Engineer: The target is the bacillithiol biosynthesis deacetylase BshB1 from Calditrichota.

Target sequence: MAKRMKNSEKTLQIDILAFGAHPDDVELGCGGSLFKLKKLGYRTGIVDLTEGELGSRGTVAERYKEAAESAEILEVDERTNLKIPDGQILNNQENRKKIIRLIRKHQPVLIIAPYPEDRHPDHGNSSRLITEAWFFSGVKKVLPEIPPHRPFRVLYYMAKYEFEPSFVMDITGEFDTKFRALQAYKSQFYNPEWPEEQTFISSRWFMDSVEFRARHFGWMAGVKYGEPFWIREPLALDDPVPIFSRKIL

Starting minibinder: SLAEEYTDREMSRIMVELFRNEKSRRRLLEVMRAVGDQPAADDEDAKYLMKEALGALYEEVMREAQ

Analyst: All structures and outcomes here are model predictions, untested by experiment.

Engineer: Is binding enhanced by mutating the binder's arginine 33 to asparagine?

Analyst: No, predicted binding is diminished. The mutation puts a short, neutral side chain with less helical preference into helix 2. Neither version can be placed reliably on the target, so contacts offer no explanation.

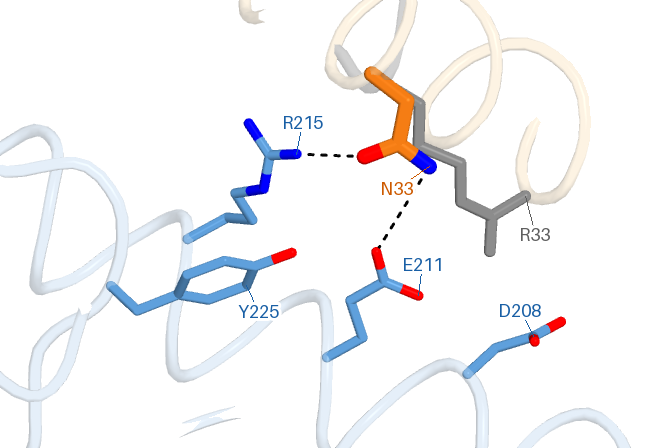
Arginine 33 to asparagine, with the old side chain gray, the new one orange, and target residues Asp208, Glu211, Arg215 and Tyr225 blue. Here and below, any dashes link polar atoms that lie close in one sampled model; some don't hold up in repeat predictions, and the text doesn't count them.

Engineer: Does the leucine 29 to histidine mutant bind more tightly than the starting baseline?

Analyst: No, modelled binding is weaker. Histidine makes a hydrophobic position in helix 2 more polar, which might cost packing, but the binder's placement remains uncertain.

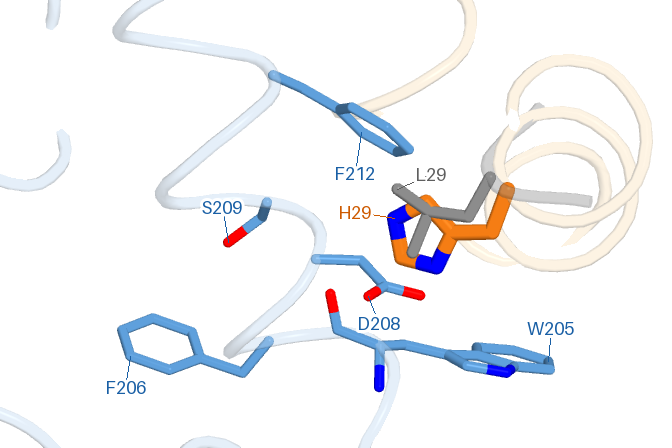
Leucine 29 to histidine near target Trp205, Asp208 and Phe212, with the old binder overlaid on the new pose.

Engineer: Would aspartate 8 to serine with phenylalanine 19 to tyrosine improve our hit?

Analyst: No, it's a predicted setback. Helix 1 loses a negative charge and gains a hydroxyl on an aromatic ring. With both changed together and no dependable complex, neither can be singled out.

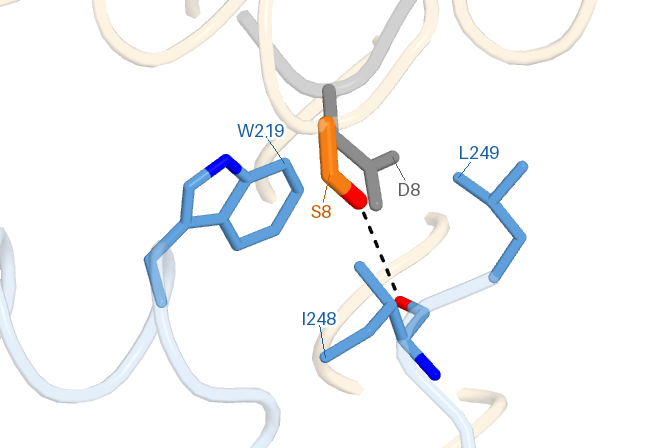
Aspartate 8 to serine, with target Trp219, Ile248 and Leu249.

Engineer: Does leucine 29 to proline enhance binding?

Analyst: No, computed binding is diminished, again without a trustworthy arrangement. Proline lacks the backbone hydrogen that helical bonding needs, so it may distort helix 2.

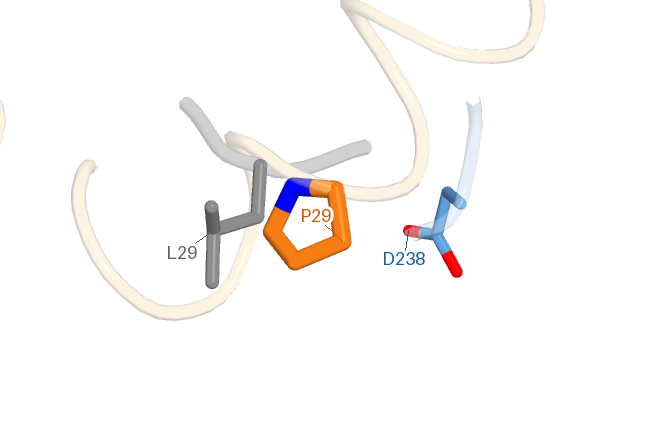
Leucine 29 to proline near target Asp238, with the old binder overlaid on the new pose.

Engineer: With arginine 26 to tryptophan and arginine 33 to tyrosine, is binding tighter than the baseline's?

Analyst: No, it is expected to be weaker. Both mutations trade positive charge for aromatic bulk on helix 2. The binder still finds no definite position, leaving the cause open.

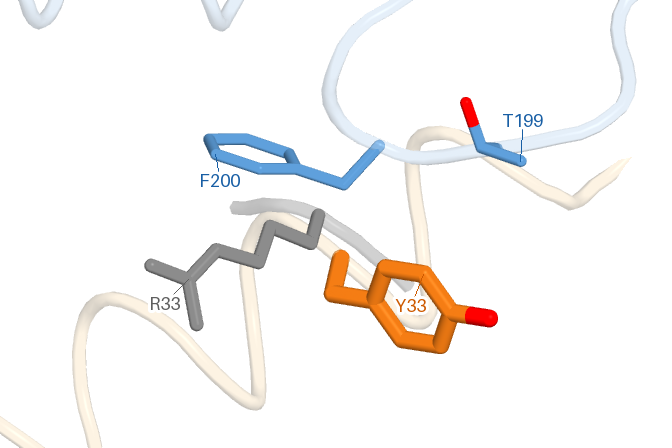
Arginine 33 to tyrosine near target Thr199 and Phe200, with the old binder overlaid on the new pose.

Engineer: Would phenylalanine 19 to glycine plus arginine 25 to proline be an improvement?

Analyst: No, a modelled setback, so the starting design remains the baseline. Glycine removes a large hydrophobic side chain from helix 1, and proline enters helix 2. Either could destabilize its helix, though there are no reliable contacts to consult.

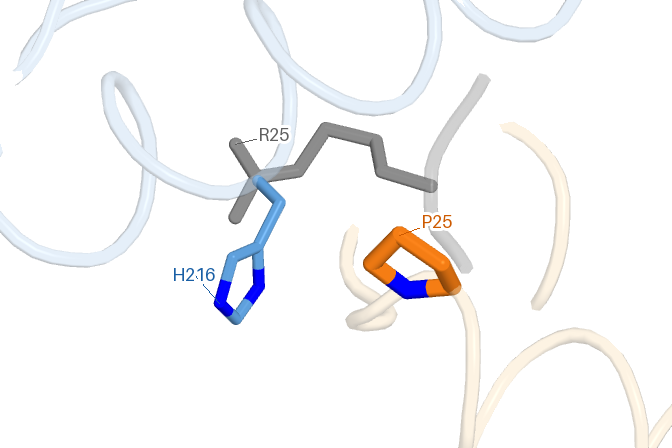
Arginine 25 to proline near target His216, with the old binder overlaid on the new pose.

Engineer: Is binding enhanced by aspartate 43 to arginine?

Analyst: Yes, predicted binding is greatly enhanced, and this becomes the baseline. The binder now has a well-defined placement, with Arg43 in its helix 3 resting against the target's loop residues Gly222 and Val223. Arginine's long side chain plausibly reaches a surface that aspartate cannot, though the charge reversal may also matter.

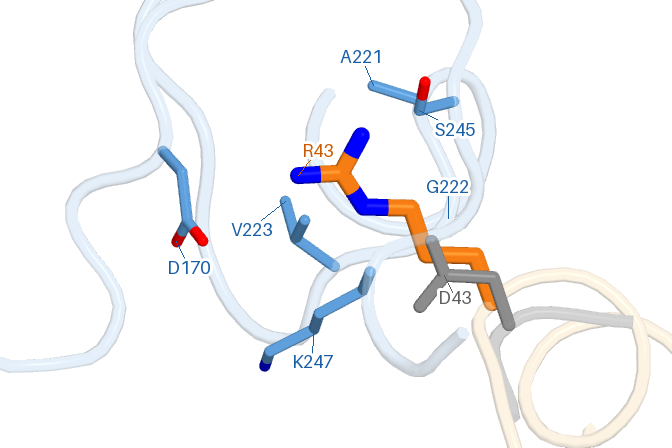
Aspartate 43 to arginine near target Ala221, Gly222 and Val223, with the old binder overlaid on the new pose.

Engineer: Does the methionine 32 to tryptophan mutant bind more tightly than this baseline?

Analyst: No, computed binding is far weaker. The binder's Met32, in helix 2, lies against target Phe212 and Arg215, and its backbone hydrogen-bonds to that arginine. With tryptophan, the complex becomes uncertain. A rigid, bulky ring probably cannot fit where flexible methionine does.

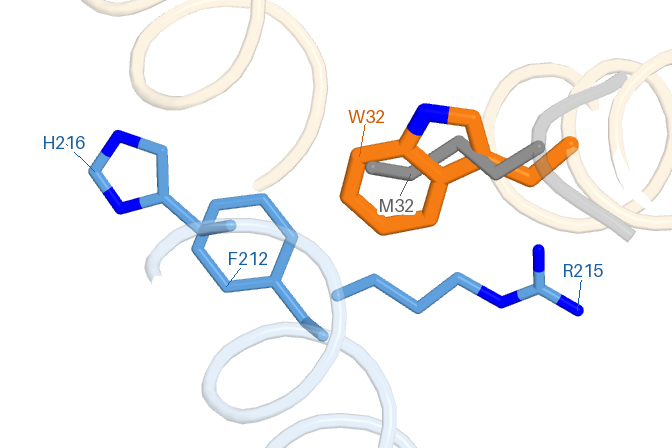
Methionine 32 to tryptophan, with target Phe212, Arg215 and His216.

Engineer: Would swapping the baseline for the arginine 25 to lysine mutant improve our hit?

Analyst: No, it's a large predicted setback. Arg25 in the binder's helix 2 leans on target Trp205, whereas the lysine mutant has no reliable placement. Since the charge is retained, arginine's flat guanidinium group may be what suits the aromatic ring.

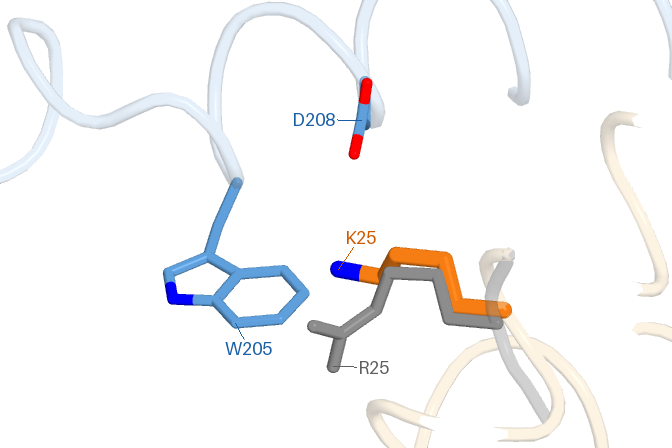
Arginine 25 to lysine near target Trp205 and Asp208, with the mutant overlaid on the earlier pose.

Engineer: Does methionine 11 to isoleucine enhance binding?

Analyst: Yes, modelled binding is enhanced, so Ile11 joins Arg43 in the baseline. Both methionine and isoleucine touch target Trp219 from helix 1. Elsewhere, binder Arg9 gains a salt bridge to target Glu164, while binder Lys47 loses contact with target Gly222. The branched side chain may shift how the helix sits, but its own contact doesn't explain the gain.

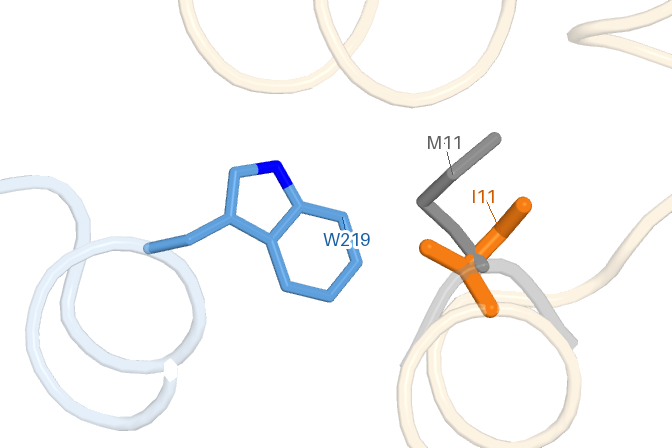
Methionine 11 to isoleucine, with target Trp219.

Engineer: Does combining alanine 40 to tyrosine with lysine 51 to valine give tighter binding?

Analyst: No, predicted binding is weaker. The binder's loop residue Ala40 only grazes target Leu249, and its Lys51 in helix 3 rests on target Trp219. Neither replacement keeps a consistent contact. Binder Lys47 also loses its backbone hydrogen bond to that tryptophan. New packing by binder Ser12, Val16 and Leu29 apparently fails to compensate, though the two mutations' effects can't be separated.

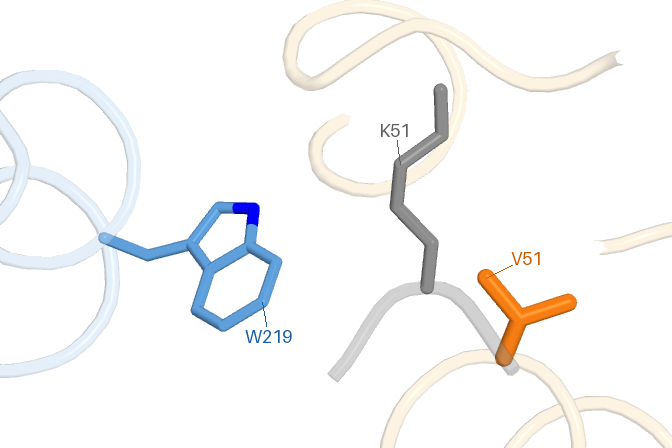
Lysine 51 to valine, with target Trp219.

Engineer: Would isoleucine 11 to phenylalanine improve on the baseline?

Analyst: No, it's a major computed setback. Phenylalanine still meets target Trp219, and binder Lys47 regains target Gly222, but binder Asp37 loses its salt bridge to target Arg215. Methionine and isoleucine both fare better, suggesting that an aromatic ring is too bulky here.

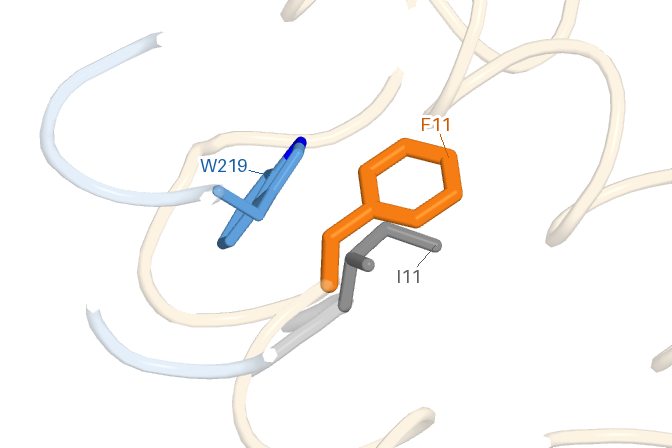
Isoleucine 11 to phenylalanine, with target Trp219.

Engineer: Is binding enhanced in the aspartate 42 to tyrosine mutant?

Analyst: No, it is predicted to be sharply diminished. Neither side chain at this binder loop position consistently touches the target. Yet the bridge from binder Arg9 to target Glu164 disappears, binder Arg33 leaves target Arg215, and binder Lys47 picks up target Leu249. The effect looks indirect, perhaps because aspartate helps shape the loop leading into helix 3.

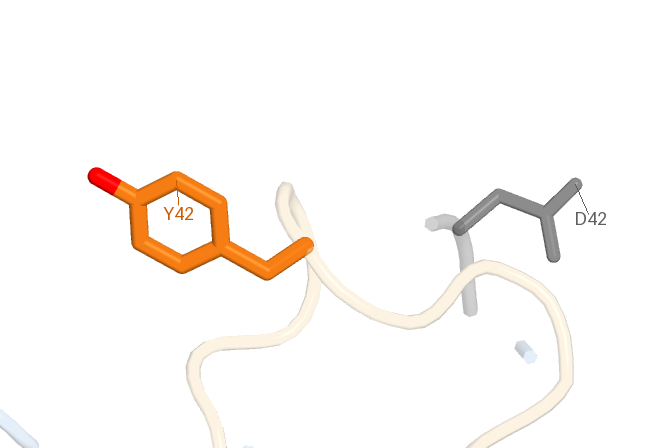
Aspartate 42 to tyrosine, with the old binder overlaid on the new pose and no target residue near enough to draw.

Engineer: Does a mutant with aspartate 8 to methionine and leucine 29 to arginine bind more tightly?

Analyst: No, modelled binding is much weaker. In the baseline, binder Asp8 touches target Trp219, and binder Leu29 sits against target Asp208 and Phe212. The mutant has no dependable placement. Arginine might seem suited to a neighboring aspartate, but it could spoil hydrophobic packing on the phenylalanine. Either mutation may be responsible.

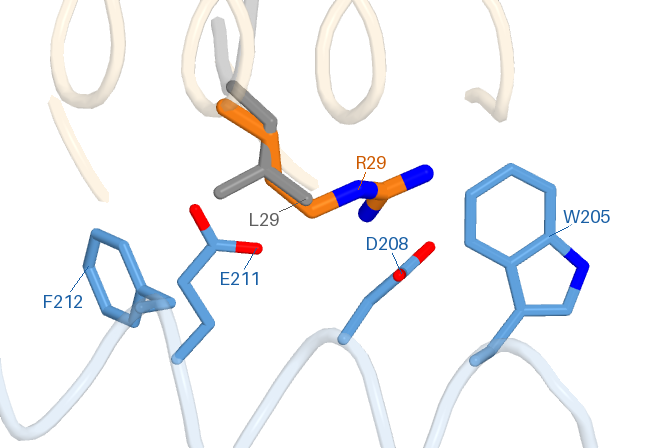
Leucine 29 to arginine near target Asp208, Glu211 and Phe212, with the mutant overlaid on the earlier pose.

Engineer: Would isoleucine 11 to methionine together with alanine 46 to tyrosine improve our hit?

Analyst: Yes, it's a predicted improvement, and both carry forward. Binder position 11 stays against target Trp219. In helix 3, binder Ala46 only brushes target Leu249, whereas tyrosine spreads across target Trp219, Gly222, Val223, Lys224 and Ile248. Binder Leu29 and Lys47 also gain contact with target Glu211 and Gly222, respectively. The bridge from binder Asp37 to target Arg215 goes, so it seems dispensable.

Restoring methionine alone would just recreate the previous, poorer baseline. That points to tyrosine as the source of the gain, probably by filling space that alanine leaves empty.

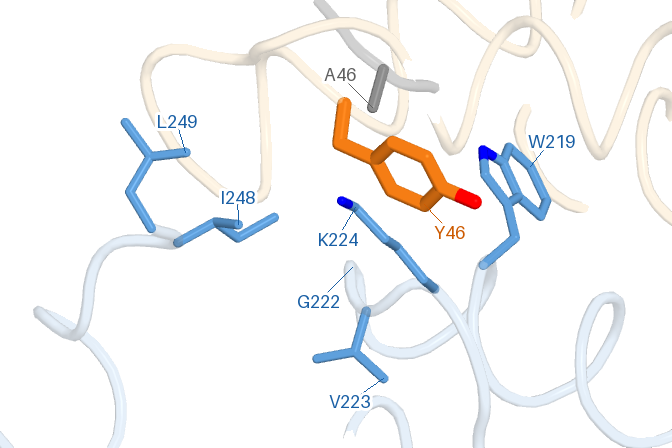
Alanine 46 to tyrosine, with target Trp219, Gly222, Val223, Lys224, Ile248 and Leu249.

Engineer: Do methionine 32 to phenylalanine and lysine 47 to leucine enhance binding?

Analyst: No, computed binding is greatly diminished. Binder Met32 normally nestles against target Phe212 and Arg215. Binder Lys47 lies along target Trp219, Met220 and Gly222, hydrogen-bonding through its own backbone to the tryptophan and through its side chain to the methionine's backbone. The mutant cannot be placed with confidence. Aromatic crowding at 32 or loss of lysine's amine at 47 could each account for that.

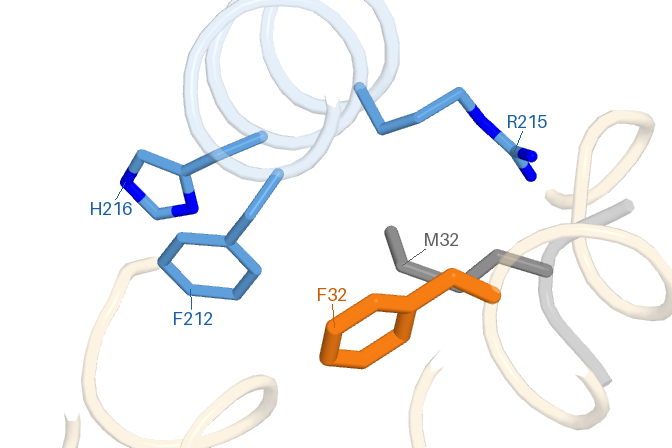
Methionine 32 to phenylalanine, with target Phe212, Arg215 and His216.

Engineer: Is binding tighter than the baseline's with arginine 26 to methionine and arginine 43 to leucine?

Analyst: No, it is expected to be far weaker. Binder Arg26 and Arg43 sit near target Arg204 and Arg246, respectively, so both mutations remove potential repulsion. But methionine scarcely reaches target Asp208, and leucine keeps target Gly222 while losing Val223 and Arg246. Binder Tyr46 also leaves target Ile248, and binder Lys47 loses its hydrogen bonds to the target. A loosened helix 3 may outweigh any electrostatic relief, though neither mutation is tested alone.

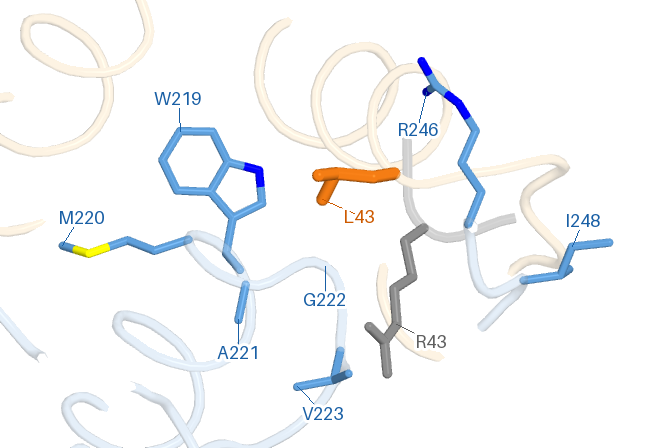
Arginine 43 to leucine, with target residues including Gly222, Val223 and Arg246.

Engineer: Which design comes out best overall?

Analyst: The one carrying aspartate 43 to arginine and alanine 46 to tyrosine, with position 11 back at methionine. It is predicted to bind far better than the start, through a confidently modelled interface.

Final sequence: SLAEEYTDREMSRIMVELFRNEKSRRRLLEVMRAVGDQPAADREDYKYLMKEALGALYEEVMREAQ

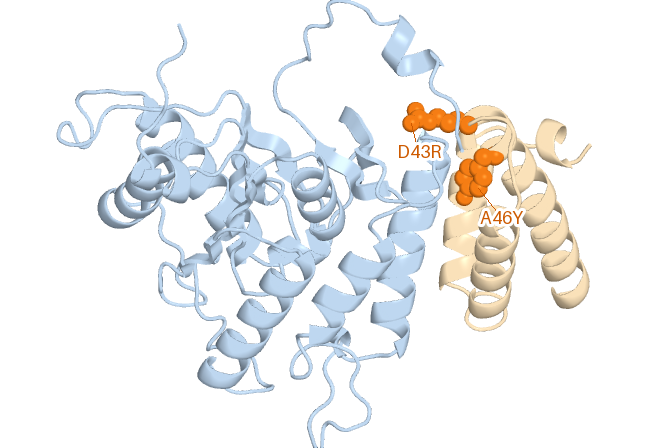
The final complex, with the target pale blue, the binder pale orange, and side chains that differ from the start as orange spheres.

Engineer: What does this target want from a binder?

Analyst: The predictions favor hydrophobic cover for its aromatic residues. Binder Met15, Val16, Phe19, Leu28, Leu29 and Met32 surround target Phe212, while binder Met11, Met15, Tyr46 and Met50 meet target Trp219, joined by the binder's Asp8, Lys47 and Lys51. At the target's loop around Gly222, they favor reach and bulk from helix 3: arginine at 43, tyrosine at 46 and a hydrogen-bonding lysine at 47. Binder Arg25 against target Trp205, a salt bridge from binder Arg33 to target Glu211, and a hydrogen bond from binder Ser12 to target His216 round out the modelled site.

On the binder, the predictions favor keeping 11 aliphatic, 32 slender and flexible, and 42 an aspartate, even though that residue makes no steady contact. They argue against lysine at 25, proline in helix 2, and replacing the arginines at 26 and 43 together merely because like charges lie nearby.